The target is bacterial DNA polymerase III subunit beta: MKTISKDLLNEITRRLVAEFHPELVILFGSHAWGEPGKDSDLDLMVIVSPSDLSEYERAVRGHACLSGLGVPKDVIVKTRAEFDFFRGVRASLEYRIAERGRVLYERSPETARAELAYQGAT

The starting antibody Fv, with heavy (HC) and light (LC) chains each numbered sequentially: VH: QVQLVQSGAEVKKPGASVKVSCKASGYTFTRYSINWVRQAPGQGLEWMGEIDLVIDALYYDEKFQGRVTMTRDTSISTAYMELSRLRSDDTAVYYCARQAYRVNDRGVYWGQGTTVTVSS VL: DIQMTQSPSFLSASVGDRVTITCRASQSFNDDLAWYQQKPEKAPKRLIYKISSLDSGVPSRFSGSGSGTEFTLTISSLQPEDFATYYCQQSNISPSTFGQGTKLEIK

Computed backbone of the complex, before any changes:
């Protein structure tokens, strides 16, 4: 079993932030939940503002930007609306991520407010 | 209510060891990290290390790597920090802290601190 | 290791003043930058996390900003209970590191 280093998590985060400029990057899955009998992939949820890219295109970019890191990983990229739709559904992955996921990155509230104000002016 | 309660003050001679305990309550102990931070009299905060109870990982500041040991006993929800080969400049208040960045829980909680005095 | 350098180390100000404390990192990291307030004989209290997010129960006169290697804590109108020592901390890169502290004193 490979222990996940802080350096690896920081590099994953840096790449995902550069690629998507997300609202959140969250580590999830059994490895992040503390279930030690499982040697699973790193599972990453990236939550973005509204996007013109399809879910498929976002996933392709997510996996591509993390290539060469030497660990198995799964990347899911959802808009805030897509994530929040299921966040209250107790059987959903989104509910479980909201309850037990580890936040690796969070966009600042100031940056988020500035982006909304700019969009409203146009 | 999340609480971290630390063991009492210690007076030690140079060369000895000290083991500080940090008993957690009010949350699921094994789902968070515990950080250890110290503060020498009149000085700033100094991070010593972290035990990540989720993935069972240990992180130490390099300057403590050979002298600090962090352990836990999950049956009593208690974390421990042991510092060996004590010197007079190890005199400080030692804190444990729980921190999490979960979507629904961003709280940070500190123990009350444990004063360790190292004198000849 | 990332060195976090605060300026100023000491600040003398009056109630009602706007104060700004700066924290500079020796290299960049993601966004795990926090600000702490500490009063004598007490554990530190977190004010700001993730650069600019206000902790629960912290007055809105406190704000944080910054990116890259430069970060600021601002108190918009200083109150008597704000006289304390302030620390920044990064926790993205091991070892986590604190700034040396800024002691805010009454003028």
């Amino acid at each position: 079993m490979k222990t996940i280093s802080k350096d690896l998590l920081n590099e994953i985060t840096r790449r995902l932030v550069a690629e998507f400029h997300p609202e959140l990057v969250i580590l999830f899955g059994s490895h992040a939940w503390g279930e030690p009998g499982k040697d699973s992939d790193l599972d990453l949820m990236v939550i973005v503002s509204p996007s013109d890219l399809s879910e498929y295109e976002r996933a392709v970019r997510g996996h591509a930007c993390l290539s060469g890191l030497g660990v198995p990983k799964d990347v899911i990229v959802k808009t805030r609306a897509e994530f929040d739709f299921f966040r209250g559904v107790r059987a959903s992955l989104e509910y479980r991520i909201a309850e037990r996921g580890r936040v690796l990155y969070e966009r600042s509230p100031e940056t988020a407010r500035a982006e909304l104000a700019y969009q409203g002016a146009t | 209510q999340v609480q971290l309660v630390q063991s009492g003050a210690e007076v030690k001679k140079p060369g000895a060891s000290v083991k500080v305990s940090c008993k957690a309550s009010g949350y699921t102990f094994t789902r968070y990290s515990i950080n250890w931070v110290r503060q020498a009299p009149g000085q700033g905060l100094e991070w010593m290390g972290e035990i990540d109870l989720v993935i069972d990982a240990l992180y130490y500041d390099e300057k403590f790597q050979g002298r600090v040991t962090m352990t836990r006993d999950t049956s009593i929800s208690t974390a421990y920090m042991e510092l060996s080969r004590l010197r007079s400049d190890d005199t400080a208040v030692y804190y444990c802290a729980r921190q999490a960045y979960r979507v629904n829980d961003r709280g940070v909680y500190w123990g009350q601190g444990t004063t360790v005095t190292v004198s000849s | 290791d990332i060195q976090m350098t605060q300026s100023p180390s000491f600040l003398s100000a009056s109630v009602g003043d706007r104060v700004t404390i700066t924290c500079r990192a020796s290299q960049s990291f993601n966004d795990d930058l926090a600000w702490y307030q500490q009063k004598p004989e007490k554990a530190p209290k977190r004010l700001i996390y993730k650069i600019s997010s206000l902790d629960s129960g912290v007055p809105s006169r406190f704000s944080g900003s910054g990116s890259g290697t430069e970060f600021t804590l601002t108190i918009s109108s200083l109150q008597p209970e704000d006289f304390a020592t302030y620390y920044c901390q990064q926790s993205n890169i091991s070892p986590s590191t604190f700034g040396q502290g800024t002691k805010l004193e009454i003028k």

All structures and binding outcomes here are computed predictions, not laboratory measurements.

## Variant 1

What follows from changing HC glycine 107 to serine and LC serine 94 to glycine? Gly107 (CDR-H3) has no stable target contact, and Ser94 (CDR-L3) grazes target Lys6.

Prediction: The effect is strongly positive, and both replacements are carried forward. Their own contacts are unchanged, but HC Ile51 now meets target Met1, and HC Ile55 meets target Leu27 and Arg102. The benefit may be indirect, through loop shape.

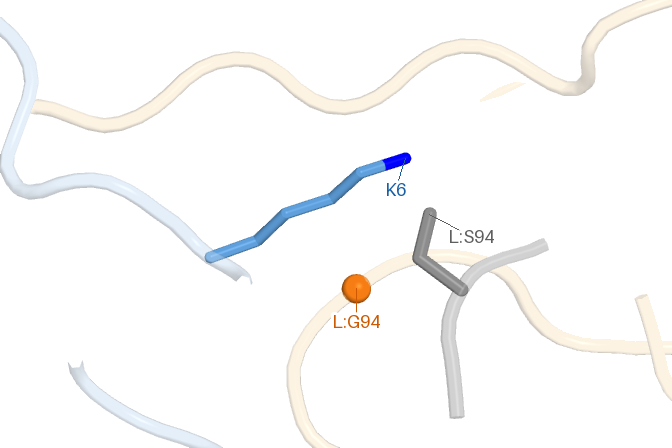
LC serine 94 to glycine near target Lys6, with the old residue gray, the new orange and the target blue. Only one of the repeated predictions is pictured each time, with dashes for its possible hydrogen bonds; the description keeps to bonds found in a majority of the models.

## Variant 2

HC Tyr59 (CDR-H2) rests on target Lys6, while HC Tyr101 (CDR-H3) lies against target Arg102 and pairs backbones with Val103. What if the replacements are tyrosine 59 to phenylalanine and tyrosine 101 to phenylalanine?

Prediction: The variant scores about level with the best design so far and is not kept. Phe59 moves to target Ile4, and Phe101 preserves both contacts, suggesting that neither hydroxyl is essential.

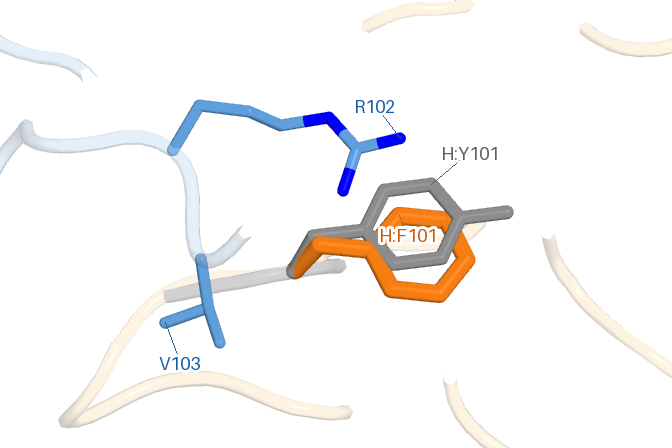
HC tyrosine 101 to phenylalanine, with target Arg102 and Val103.

## Variant 3

How do HC aspartate 52 to glutamate and HC tyrosine 101 to arginine fare? Asp52 (CDR-H2) forms a salt bridge with target Arg102, which Tyr101 also touches.

Prediction: The effect is roughly neutral, and neither is kept. Glu52 retains the bridge. Arg101 brings like charge near target Arg102, but its backbone bond survives, which may explain the tolerance.

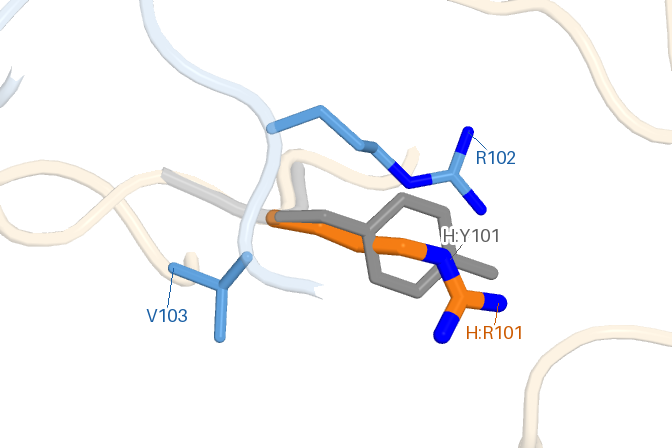
HC tyrosine 101 to arginine, with target Arg102 and Val103.

## Variant 4

HC Val54 (CDR-H2) touches target Ala32; HC Asn104 (CDR-H3) hydrogen-bonds to target Arg87 and Glu99 and contacts Ala98. What comes of valine 54 to phenylalanine with asparagine 104 to tyrosine?

Prediction: The pair is computed to be strongly unfavorable. Phe54 lies against target Arg100 and Gly101, while Tyr104 holds target Arg87 but loses Glu99 and Ala98. Either ring may be too bulky.

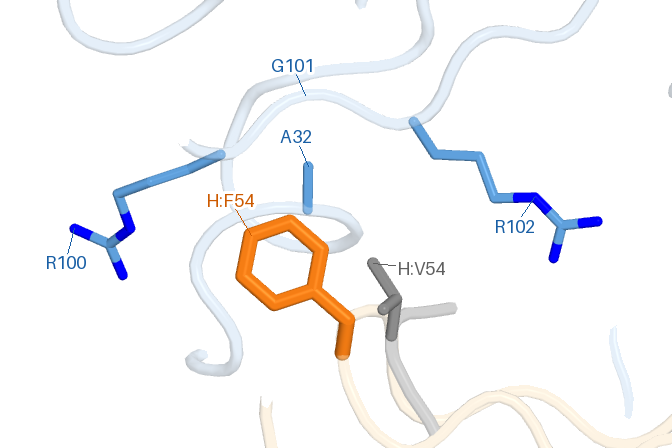
HC valine 54 to phenylalanine, with target Ala32, Arg100 and Gly101.

## Variant 5

What happens with HC arginine 31 to histidine and LC asparagine 92 to serine? Arg31 (CDR-H1) sits against the like-charged target Arg100, and Asn92 (CDR-L3) lacks a lasting contact.

Prediction: Little changes, and neither is kept. His31 still meets target Arg100, and Ser92 brushes target Asn10. The charge repulsion apparently costs little.

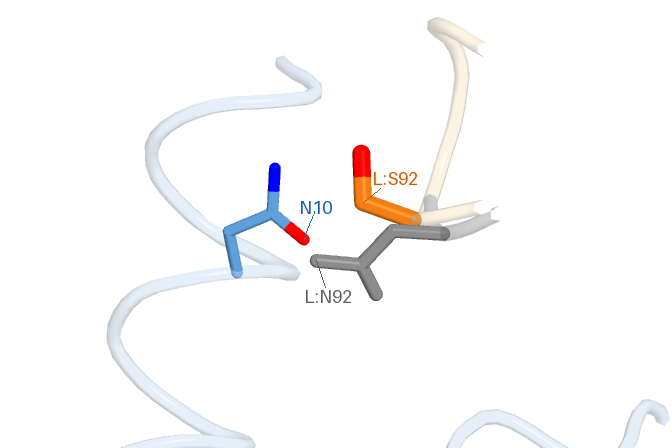
LC asparagine 92 to serine, with target Asn10.

## Variant 6

LC Ser52 (CDR-L2) skims target Pro109 and Glu110, and LC Asn92 has no regular partner. What is the effect of serine 52 to methionine plus asparagine 92 to valine?

Prediction: This scores below the best design so far. Met52 settles against both residues and Val92 grazes target Asn10, but HC Arg102 loses target Glu99 and Arg100. Those losses may outweigh the added packing.

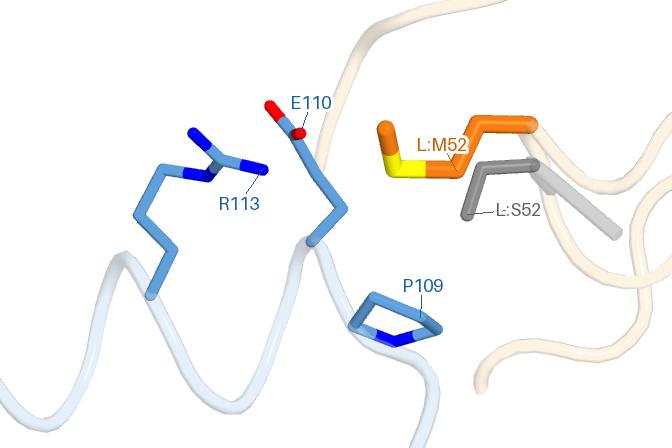
LC serine 52 to methionine, with target Pro109, Glu110 and Arg113.

## Variant 7

How does the design respond to HC alanine 57 to lysine and LC aspartate 31 to glycine? Ala57 (CDR-H2) lightly touches target Met1 and Lys2; Asp31 (CDR-L1) makes no persistent contact.

Prediction: The effect is negative. Lys57 hydrogen-bonds to the backbone of target Ile4, and Gly31 stays unengaged. HC Ile51, Val54 and Ile55 lose contacts, so the lysine may displace its loop, though the glycine could contribute.

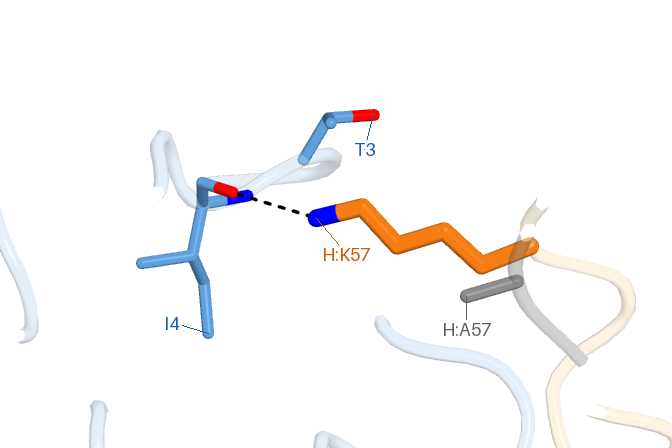
HC alanine 57 to lysine, with target Thr3 and Ile4.

## Variant 8

HC Val54 contacts target Ala32, while HC Arg102 (CDR-H3) bonds to the backbone of target Glu99 and leans on Arg100. What about valine 54 to alanine with arginine 102 to lysine?

Prediction: The result is a near tie, and neither is kept. Ala54 makes backbone hydrogen bonds with target Trp33 and Gly34, while Lys102 only skims the target around Glu99. Gains and losses plausibly cancel.

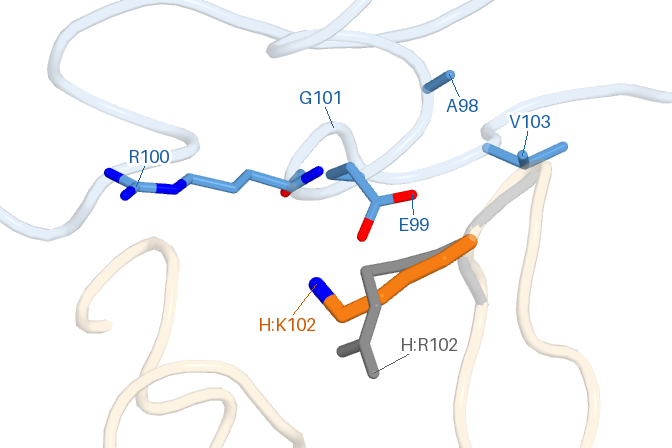
HC arginine 102 to lysine, with target Ala98 through Gly101 and Val103.

## Variant 9

What results from HC alanine 57 to threonine and HC arginine 102 to tryptophan? The alanine brushes target Met1 and Lys2, and the arginine engages target Glu99 and Arg100.

Prediction: The variant scores far below the best design so far. Thr57 meets target Ser5, and Trp102 covers target Arg100 through Arg102 without bonding to Glu99. HC Ile51 and Ile55 again lose contacts, hinting that added bulk unsettles CDR-H2.

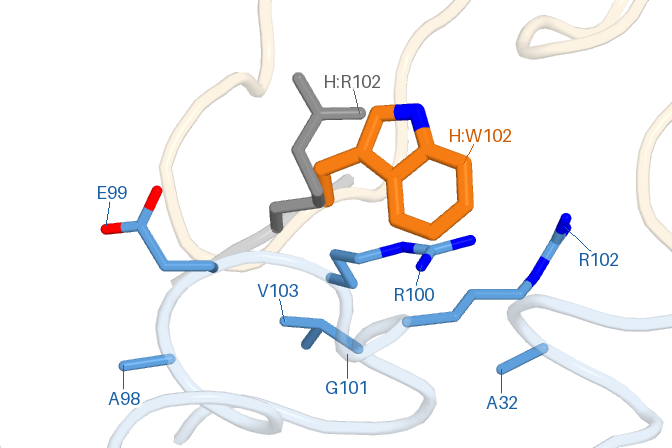
HC arginine 102 to tryptophan, with target Ala32 and Ala98 through Val103.

## Variant 10

HC Val54 rests on target Ala32, and HC Tyr101 engages target Arg102 and Val103. Where do valine 54 to methionine and tyrosine 101 to glutamate lead?

Prediction: Together they are computed to be unfavorable. Met54 keeps its target contact. Glu101 retains the backbone bond but no longer lies against target Arg102, a possible source of the decline.

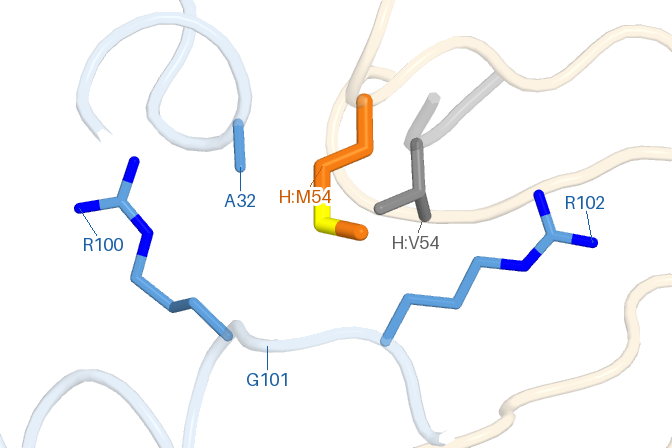
HC valine 54 to methionine, with target Ala32 and Arg100 through Arg102.

## Variant 11

How do HC valine 54 to glutamine and HC arginine 102 to threonine perform? The valine touches target Ala32, and the arginine holds target Glu99 and Arg100.

Prediction: The effect is positive, and both join the best design so far. Gln54 hydrogen-bonds to the backbone of target Arg100 and lies against target Arg102. Thr102 fits against target Glu99 and Arg100, and HC Val103 gains a backbone bond with target Ala98. The new bonds may explain the gain, though neither replacement is tested alone.

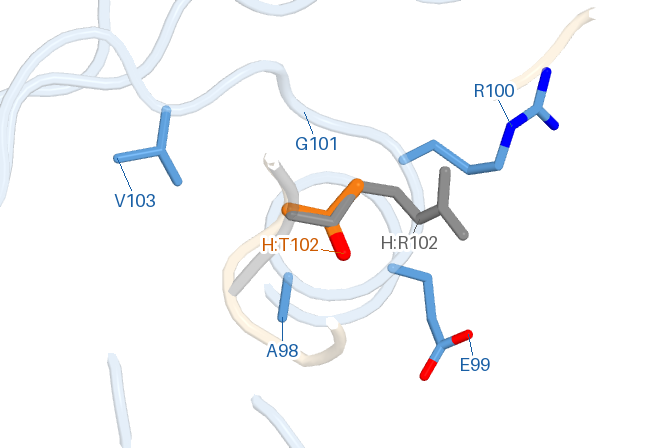
HC arginine 102 to threonine, with target Ala98 through Gly101 and Val103.

## Variant 12

Target Arg102 forms a salt bridge with HC Asp52 and rests against HC Tyr101. What follows from aspartate 52 to glutamine and tyrosine 101 to glutamate?

Prediction: The pair scores below the best design so far. Glu101 takes over the bridge, but the pose shifts, Gln52 only grazes the arginine, and HC Gln54 and Ile55 lose it. Charge pairing alone seems unable to replace that packing.

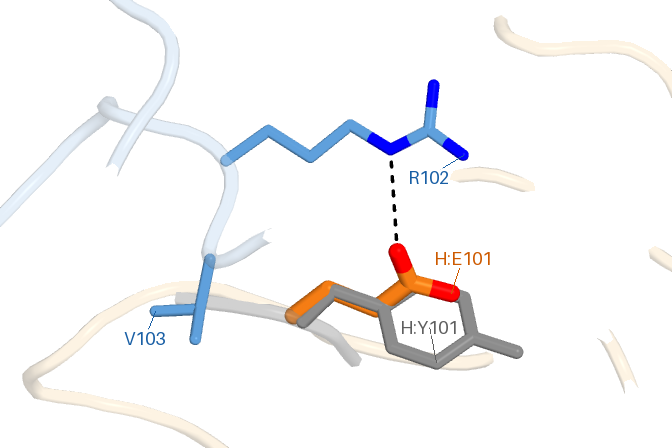
HC tyrosine 101 to glutamate, with target Arg102 and Val103.

## Variant 13

What comes of HC aspartate 52 to tyrosine and LC aspartate 31 to threonine? Asp52 pairs with target Arg102, and Asp31 now hydrogen-bonds to target Thr111 and the Ser108 backbone.

Prediction: The effect is about neutral, and neither is kept. Tyr52 bonds to the backbone of target Ala32 and contacts target Arg102, perhaps compensating for its lost bridge, as may a new one from HC Glu50. Thr31 just reaches target Leu104.

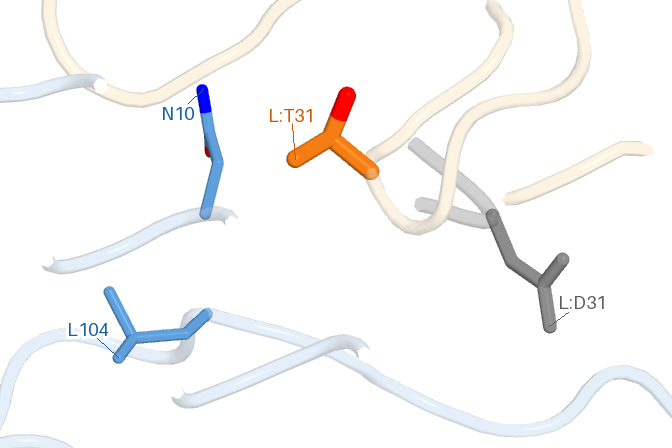
LC aspartate 31 to threonine, with target Asn10 and Leu104.

## Variant 14

HC Tyr59 lies against target Lys6, and LC Asp31 bonds to target Ser108 and Thr111. What happens with tyrosine 59 to aspartate and aspartate 31 to histidine?

Prediction: The combination is computed to be favorable and is kept. Asp59 adds a salt bridge while staying against target Lys6, which LC Ile93 now also touches. His31 has no stable partner, so the bridge is a plausible but unisolated cause.

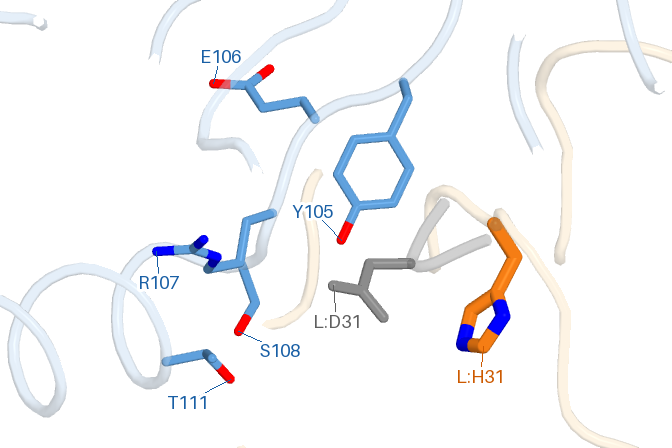
LC aspartate 31 to histidine, with target Tyr105 through Ser108 and Thr111.

## What the target wants

Variant 14 is the overall best, with a confidently modelled interface and predicted binding far above the start. It carries HC Gln54, Asp59, Thr102 and Ser107, and LC His31 and Gly94.

Its sequence: VH: QVQLVQSGAEVKKPGASVKVSCKASGYTFTRYSINWVRQAPGQGLEWMGEIDLQIDALDYDEKFQGRVTMTRDTSISTAYMELSRLRSDDTAVYYCARQAYTVNDRSVYWGQGTTVTVSS VL: DIQMTQSPSFLSASVGDRVTITCRASQSFNHDLAWYQQKPEKAPKRLIYKISSLDSGVPSRFSGSGSGTEFTLTISSLQPEDFATYYCQQSNIGPSTFGQGTKLEIK

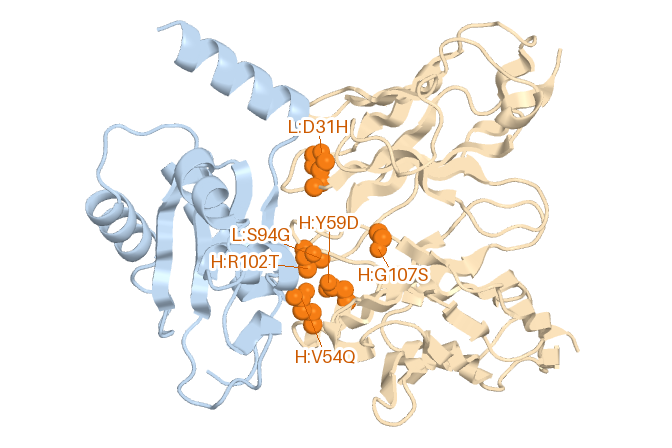
The final complex, with the target pale blue, the binder pale orange and replaced side chains as orange spheres.

The predictions favor acidic residues at HC 50 and 59 facing target Lys6. Around target Arg102, they favor HC Asp52, Gln54, Ile55 and an aromatic HC 101, although glutamate or tyrosine at 52 and arginine at 101 are tolerated.

In CDR-H3, they favor backbone bonds to target Ala98 and Val103, supported by compact, polar HC Thr102 and Asn104. Basic HC Arg106 and LC Lys50 pair with target Glu106. HC Ser107 with LC Gly94 is strongly favored despite little direct contact.

Judging from paired replacements only, the predictions disfavor glutamate at HC 101, larger residues at HC 57, bulky rings at HC 54, 102 and 104, and hydrophobic residues at LC 52 and 92 together.